Antibody Fv design against FocB

Target, the helix-turn-helix protein FocB: MAPQARCKLPPELGGLMRRDMETVIYQSNLGREDAKIAQLYFVDKLPQVDVATELYLGRATVQRRLPDIMARMKETSSKLYS

Starting Fv (heavy chain H: and light chain L:, each numbered sequentially): VH: QVQLVQSGAEVKKPGSSVKVSCKASGGTSKRSRISWVRQAPGQGLEWMGWIFTKSGLTNYAQKFQGRVIITADESSNTAYMELNSLKSEDTAVYYCAKKEYPASDDDDDSSLHGQIIWGQGTMVTVSS VL: DIVLTQTPLSLPVSLGDQASISCRSSQSVQNDDGETYLHWYLQKPGQSPKLLIYKVSNRASGVPDRFSGSGSGTDFTLKISRVEAEDLGVYFCSQRSRDGEETFGAGTKLELK

In silico complex, binder last:
Amino acid sequence: MAPQARCKLPPELGGLMRRDMETVIYQSNLGREDAKIAQLYFVDKLPQVDVATELYLGRATVQRRLPDIMARMKETSSKLYS
Amino acid sequence: QVQLVQSGAEVKKPGSSVKVSCKASGGTSKRSRISWVRQAPGQGLEWMGWIFTKSGLTNYAQKFQGRVIITADESSNTAYMELNSLKSEDTAVYYCAKKEYPASDDDDDSSLHGQIIWGQGTMVTVSS
Amino acid sequence: DIVLTQTPLSLPVSLGDQASISCRSSQSVQNDDGETYLHWYLQKPGQSPKLLIYKVSNRASGVPDRFSGSGSGTDFTLKISRVEAEDLGVYFCSQRSRDGEETFGAGTKLELK
Repeated sequence: MAPQARCKLPPELGGLMRRDMETVIYQSNLGREDAKIAQLYFVDKLPQVDVATELYLGRATVQRRLPDIMARMKETSSKLYS
Repeated sequence: QVQLVQSGAEVKKPGSSVKVSCKASGGTSKRSRISWVRQAPGQGLEWMGWIFTKSGLTNYAQKFQGRVIITADESSNTAYMELNSLKSEDTAVYYCAKKEYPASDDDDDSSLHGQIIWGQGTMVTVSS
Repeated sequence: DIVLTQTPLSLPVSLGDQASISCRSSQSVQNDDGETYLHWYLQKPGQSPKLLIYKVSNRASGVPDRFSGSGSGTDFTLKISRVEAEDLGVYFCSQRSRDGEETFGAGTKLELK
């Protein structure tokens, strides 16, 4: 997956309205930095490169963290809405 | 073309609060960061904080932590900055500034690169 | 805490002069991936600031090519090759720190002799 390309969302996240996505982020109990990554990426829908730019992170750092963030959010969404 | 229109000038007493609005018009505004910056008379620019308007994610300058609340109402394209416990040294012009992001990951709208648009400023005077 | 120090604080010029303004940071403002979020603004009397240069050397839309930015590490420079009357005002450098905070230099007033 290219750094600028948007990851395909798993079914557990793909249909959520903004408010529900924000709830999933909050209930996932992410660390402070990962929660910021999630908010910019999943709610503000910034590409990974811009998420990195706004948080003063390396592009590779955001790319590495997103799979783990998404897996946690998938689990949270399943508990809340499935 | 994006324009930011701020609320009008205010005169406040020490100890009170002020809430300044910043309404965006003319842009897509779907993905944006609004920064708040103030300028005391004859002084330079001082950053207060920013908000990402869609998620509500905020960051506040240490100096203002606990006194400033920045919010956004996406439905009205309006951001707000509230400053509490006003002192005479809070007398300043308060600006909002907006950075927009491309509408999609593949959008190559070069007019958005390197673009930060400022509101006209709101004078807040704190005096007894 | 990153401090931006601008020199000079006042720069008297004649129209047509070259002008050079320095911005020095107390520590590197470079991101982990090599990007440097150092910007330059012009504030004309009675107006809000306007972006001139972003990320060290990139001119913002509509900015004439007589403006150029350069620098690396902690030392940055804004140059105006031929000052015009519309260029008068106060120039600010700014940066975003690794904590996401923005800071501004104190400003350089470009004014007629």

All structures and binding outcomes here are computed, and none has been measured.

1. H:D109P puts proline in place of an aspartate in CDR-H3. The starting design, the first template, has no reliable pose, so H:Asp109 has no assignable contacts. The short version: predicted binding is weaker. The mutant is not placed reliably either, which leaves the loss unexplained.

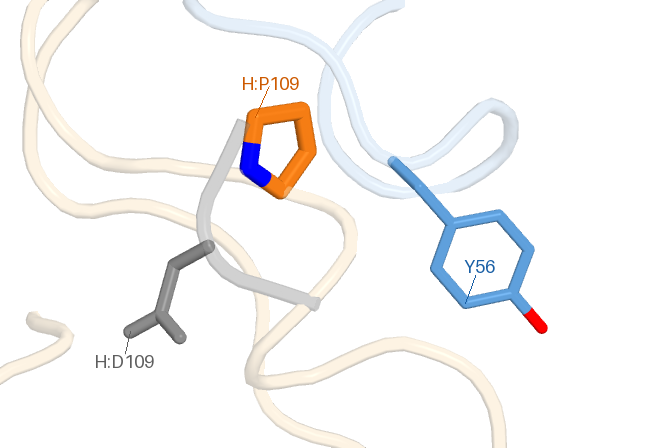
H:D109P near target Tyr56, with the old side chain in gray, the new one in orange and target residues in blue. Throughout, dashed lines are the polar contacts of just the one model drawn; the text counts only contacts that most of the models share.

2. H:K54R + H:K99E changes lysines in CDR-H2 and CDR-H3, whose partners are unknown in this template. The variant is predicted to lose affinity. It also lacks a dependable pose, so neither the bulkier cation nor the charge reversal can be singled out.

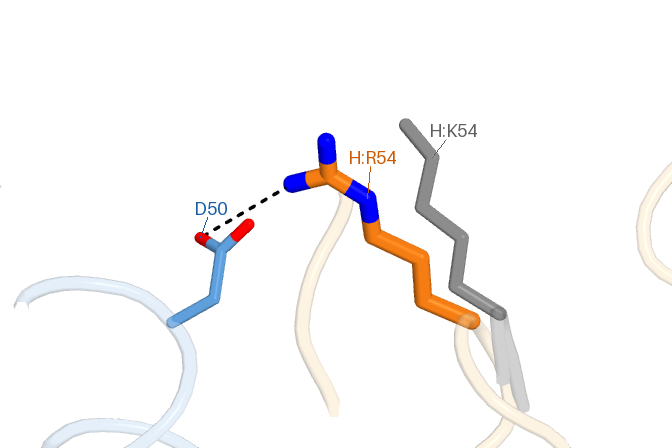
H:K54R, shown with target Asp50.

3. L:Y37F removes the hydroxyl from a CDR-L1 tyrosine whose contacts are also unknown. After this change, the binder shows a predicted gain in affinity, and the mutant becomes the template. A credible pose emerges, with L:Phe37 against target Thr53. A plain ring may suit the threonine's methyl group because it has no hydroxyl to strip of water.

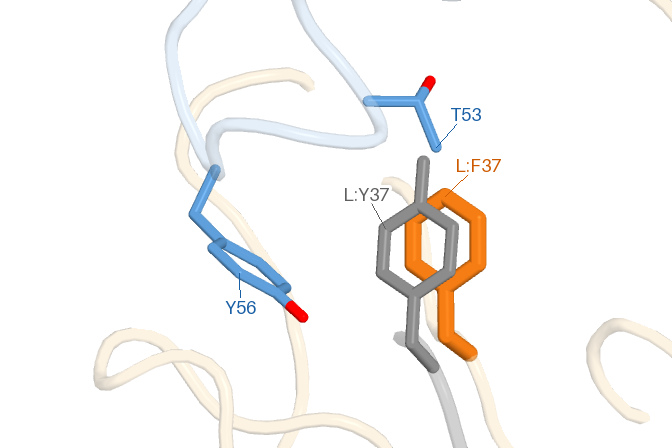
L:Y37F beside target Thr53 and Tyr56.

4. H:F52N + H:D107E alters two heavy-chain loops. In CDR-H2, H:Phe52 rests against target Leu40, Asp44, Leu46 and Glu54, while in CDR-H3, H:Asp107 touches and hydrogen-bonds to target Gln48. In short, modelled binding is much weaker. No reliable pose remains. Small, polar asparagine probably cannot cover the leucines as the ring does, though the longer acid at H:107 may also contribute.

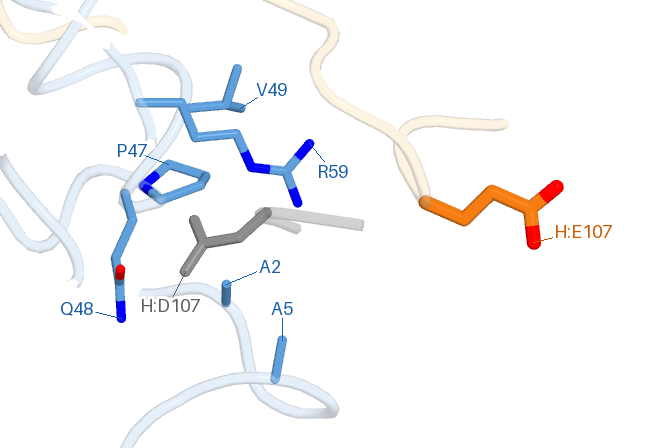
H:D107E with target residues including Pro47, Gln48 and Val49.

5. L:F37L swaps the ring lying on target Thr53 for a branched aliphatic side chain. This variant is expected to lose affinity relative to the template. Its placement becomes uncertain. Leucine is also nonpolar, so the result suggests that the ring's flat shape or reach matters as well.

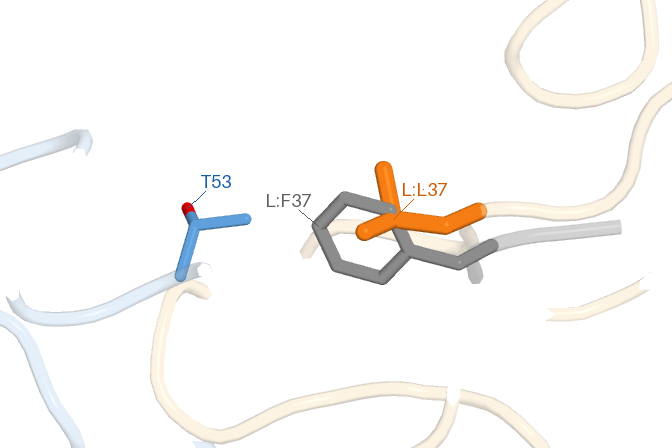
L:F37L next to target Thr53.

6. H:F52R + H:K54H replaces the CDR-H2 ring on the target's leucine patch and a nearby lysine. H:Lys54 touches target Asp44 and makes a backbone hydrogen bond with it, but also sits near the like charge of target Arg18. With these changes, the binder shows a large predicted loss in affinity. The pose is no longer dependable. Any relief of repulsion from histidine may be outweighed by putting a charge against the leucines, but the effects are not separated.

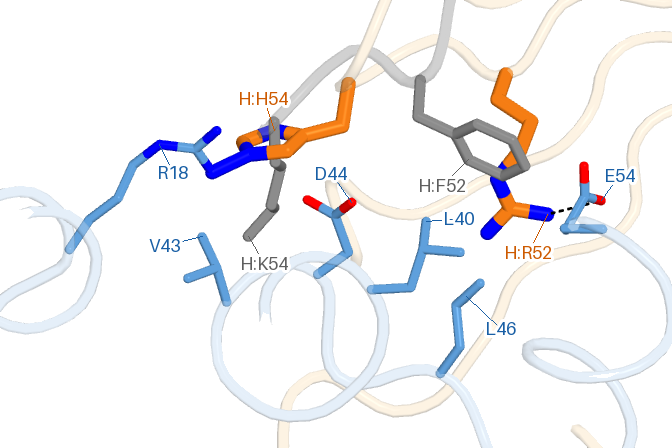
H:F52R + H:K54H among target Arg18, Leu40, Asp44, Leu46 and Glu54.

7. H:Y101F + H:D109P makes two changes in CDR-H3. H:Tyr101 lies against target Leu46, Asp50 and Glu54 and hydrogen-bonds to Glu54, while H:Asp109 only grazes target Val49. The short version: binding likely improves, and both changes enter the template. H:Phe101 keeps the same packing without the hydrogen bond, H:Pro109 has no lasting target contact, and H:Lys54 is no longer close to target Arg18. The ring thus seems to matter more than its hydroxyl. Proline alone was unfavorable in mutant 1, but on a different template, so the credit cannot be divided.

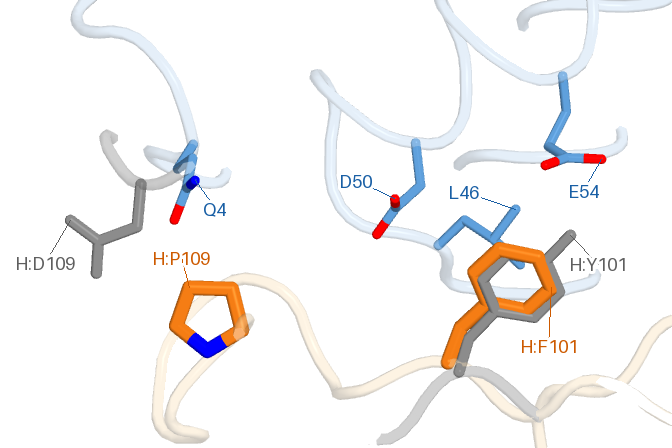
H:Y101F + H:D109P with target Gln4, Leu46, Asp50 and Glu54.

8. L:R96M + L:G100S changes CDR-L3. L:Arg96 forms a salt bridge with target Glu54 and both touches and hydrogen-bonds to target Tyr56, which L:Gly100 merely brushes. The variant is predicted to lose much of its affinity. It has no trustworthy pose. Methionine is long like arginine but cannot pair with the acid, a plausible cause, although serine's share is unknown.

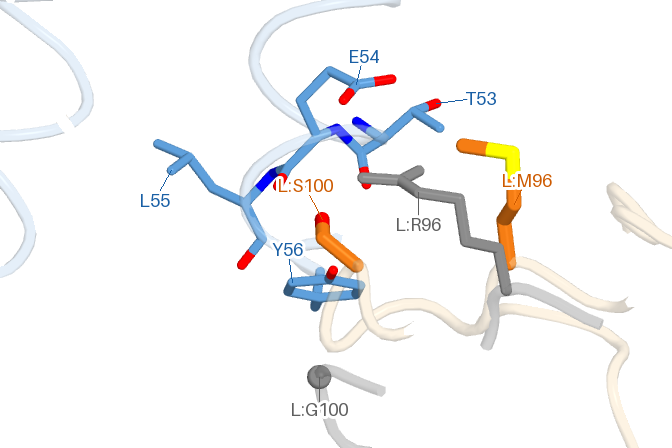
L:R96M + L:G100S facing target Thr53, Glu54, Leu55 and Tyr56.

9. H:R31Y + H:S55R changes CDR-H1 and CDR-H2. H:Arg31 leans on target Lys45, while H:Ser55 touches target Val43 and hydrogen-bonds to target Asp44, including through the backbone. After these changes, computed affinity falls far below the template's. The binder is not placed with confidence. Arginine may be too large for the serine's close fit against the helix, and the tyrosine could add to the loss.

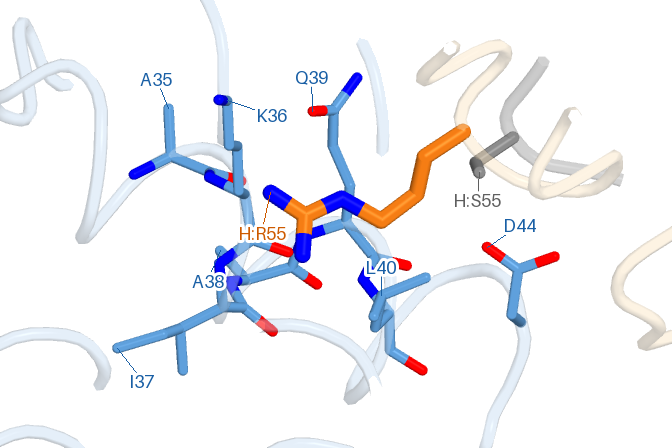
H:S55R beside target Lys36, Gln39, Leu40 and Asp44.

10. H:F52Q + L:R96E replaces both the ring over target Leu40 and Leu46 and the arginine paired with target Glu54. In brief, predicted binding is far weaker. No convincing pose survives. Glutamine offers the leucines a polar amide, and glutamate would set one acid against another, so either change could be responsible.

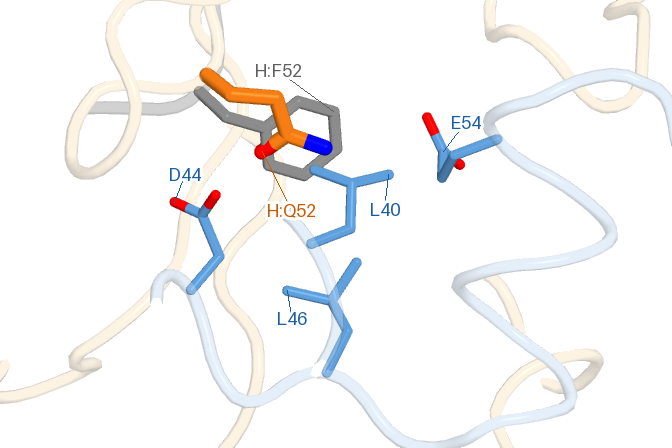
H:F52Q with target Leu40, Asp44, Leu46 and Glu54.

11. H:F101L replaces the CDR-H3 ring that covers target Leu46, Asp50 and Glu54. The variant is expected to lose affinity sharply. Its pose is unreliable. This single change isolates the position: tyrosine and phenylalanine both support a pose and leucine does not, suggesting that a broad aromatic face is needed to span these residues.

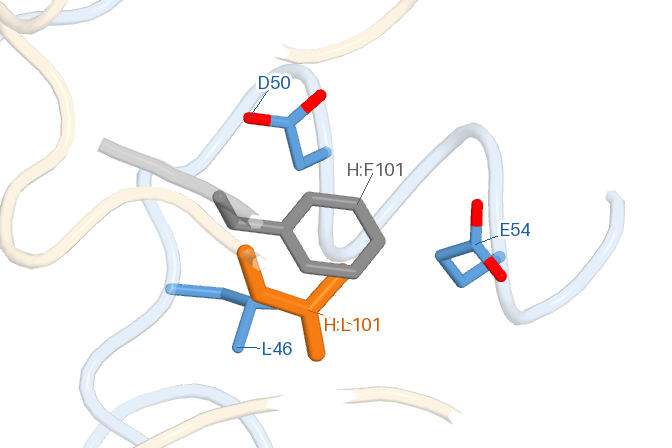
H:F101L against target Leu46, Asp50 and Glu54.

12. L:F37S puts a small polar residue in place of the ring on target Thr53. After this change, the binder shows a large modelled loss in affinity. It no longer settles into a clear pose. The drop exceeds that with leucine, consistent with a site that wants nonpolar bulk and, of the residues tried, prefers phenylalanine.

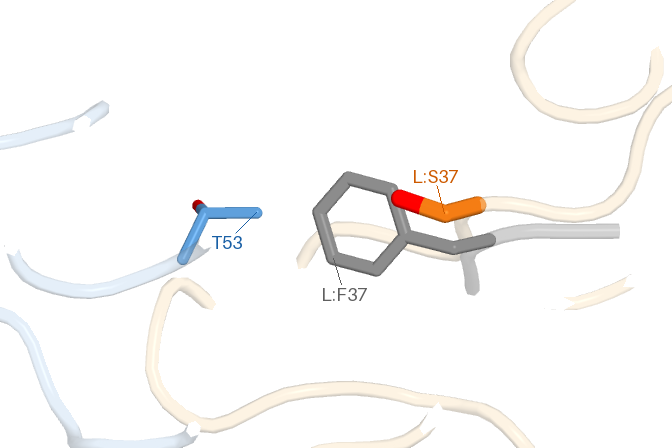
L:F37S near target Thr53.

13. L:R98Y + L:G100I changes two CDR-L3 residues that make only glancing contact with target Tyr56. The short version: likely much worse binding. The pose becomes uncertain, and such light contacts do not explain so large a loss. Beta-branched isoleucine might strain the loop, or the arginine might help shape it.

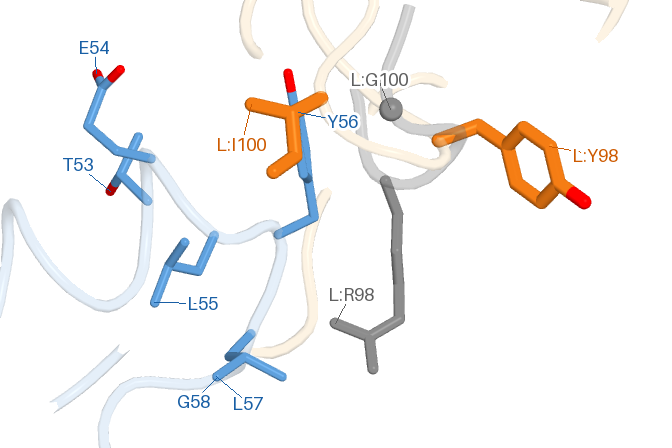
L:R98Y + L:G100I along the target stretch from Thr53 to Gly58.

14. H:F52P + H:L57F changes two nonpolar residues in CDR-H2. H:Phe52 covers the target's leucine patch, and H:Leu57 rests on target Lys36 and Leu40. The variant is predicted to give up a great deal of affinity. It has no dependable pose. Proline removes the aromatic surface and may distort the loop, while phenylalanine may crowd the helix. Neither is tested alone.

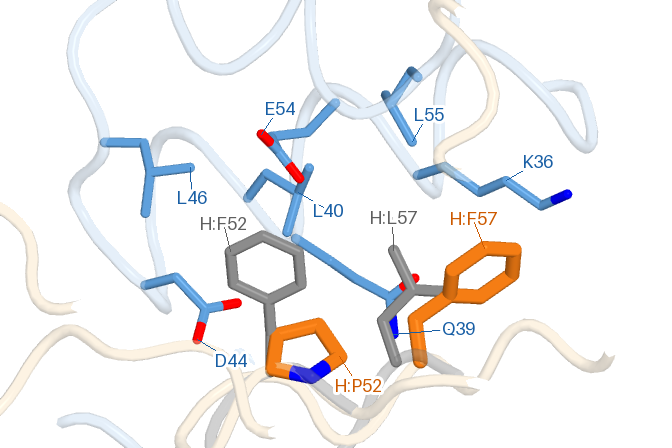
H:F52P + H:L57F with target Lys36, Leu40, Asp44, Leu46 and Glu54.

15. H:N59G removes a CDR-H2 side chain that just reaches target Tyr56. After this change, expected affinity is far below the template's. The pose cannot be trusted, which that faint contact does not explain. Glycine may loosen the backbone supporting the loop.

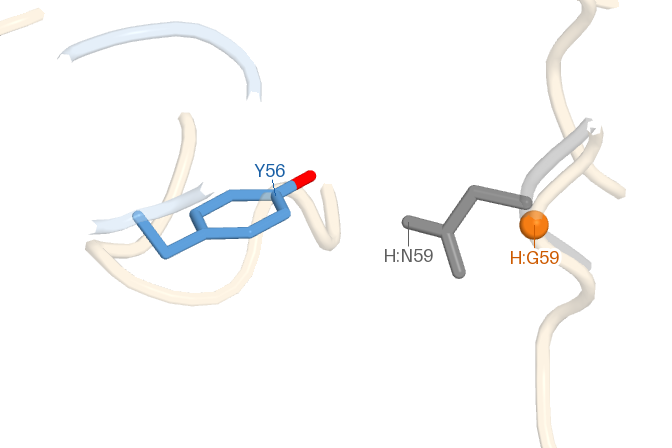
H:N59G near target Tyr56.

16. H:S104R + L:G100L enlarges a residue in each CDR3. H:Ser104 hydrogen-bonds to target Arg6, and L:Gly100 skims target Tyr56. In short, predicted binding improves, and this mutant becomes the template. H:Arg104 lies along target Tyr41, Lys45, Leu46 and Pro47, hydrogen-bonds to the Tyr41 backbone, and pairs its own backbone with that of Lys45. L:Leu100 meets target Leu55. Elsewhere, H:Pro102 gains contact with target Pro47 and L:Asn31 with target Tyr56. Against this, H:Phe52 leaves target Leu46, H:Arg33 stops packing on target Glu54, and H:Lys54 again approaches target Arg18. The wider contact surface probably outweighs these costs, though neither change can take the credit alone.

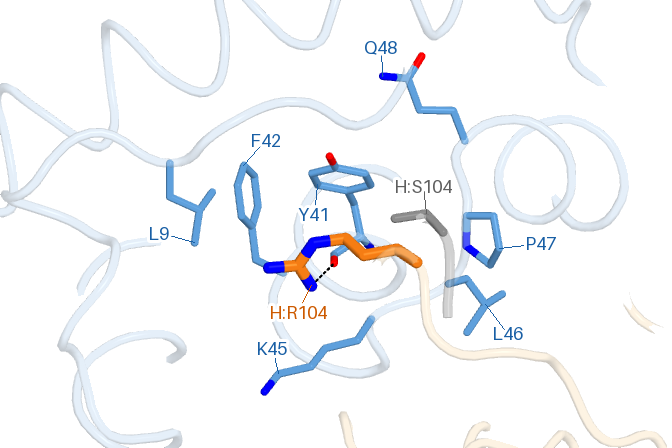
H:S104R with target Tyr41, Lys45, Leu46 and Pro47.

Mutant 16 is the best design overall, carrying H:Y101F + H:S104R + H:D109P + L:Y37F + L:G100L. It is predicted to bind far better than the start, with moderate confidence in the interface.

Final Fv: VH: QVQLVQSGAEVKKPGSSVKVSCKASGGTSKRSRISWVRQAPGQGLEWMGWIFTKSGLTNYAQKFQGRVIITADESSNTAYMELNSLKSEDTAVYYCAKKEFPARDDDDPSSLHGQIIWGQGTMVTVSS VL: DIVLTQTPLSLPVSLGDQASISCRSSQSVQNDDGETFLHWYLQKPGQSPKLLIYKVSNRASGVPDRFSGSGSGTDFTLKISRVEAEDLGVYFCSQRSRDLEETFGAGTKLELK

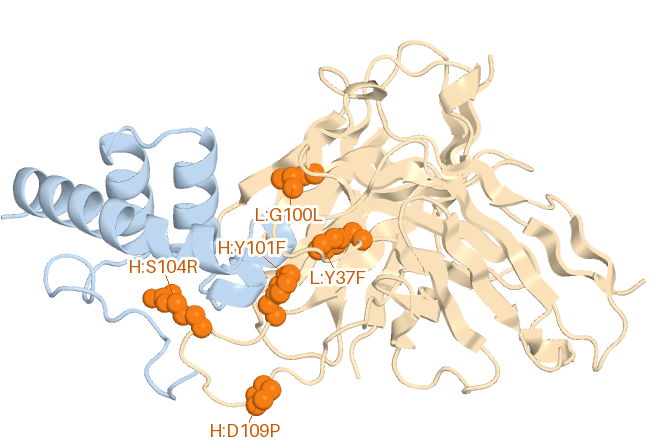
The final complex, with the target in pale blue, the binder in pale orange and side chains that differ from the start as orange spheres.

The predictions favor aromatic rings over the target's helical surface: phenylalanine at L:37 on Thr53 and Tyr56, at H:101 on Leu46, Asp50 and Glu54, and at H:52 on Leu40, Asp44 and Glu54. Single changes support the first two. Every replacement of H:Phe52 fares much worse in the models, but always alongside another change.

Around the rings, the favored design surrounds target Glu54 with salt bridges from H:Arg33, H:Lys99 and L:Arg96. It hydrogen-bonds to target Asp44 through H:Arg31, H:Lys54 and the small H:Ser55, and pairs H:Glu74 with target Arg18. Leucines at H:57 and L:100 cover target Leu40 and Leu55, and a long arginine at H:104 reaches the backbone of target Tyr41 and Lys45.

The predictions argue against trading the rings for smaller or polar side chains and against glycine at H:59. Less directly, they disfavor removing the positive charge at L:96 or adding bulk at H:55. Even residues with little target contact can matter to predicted binding.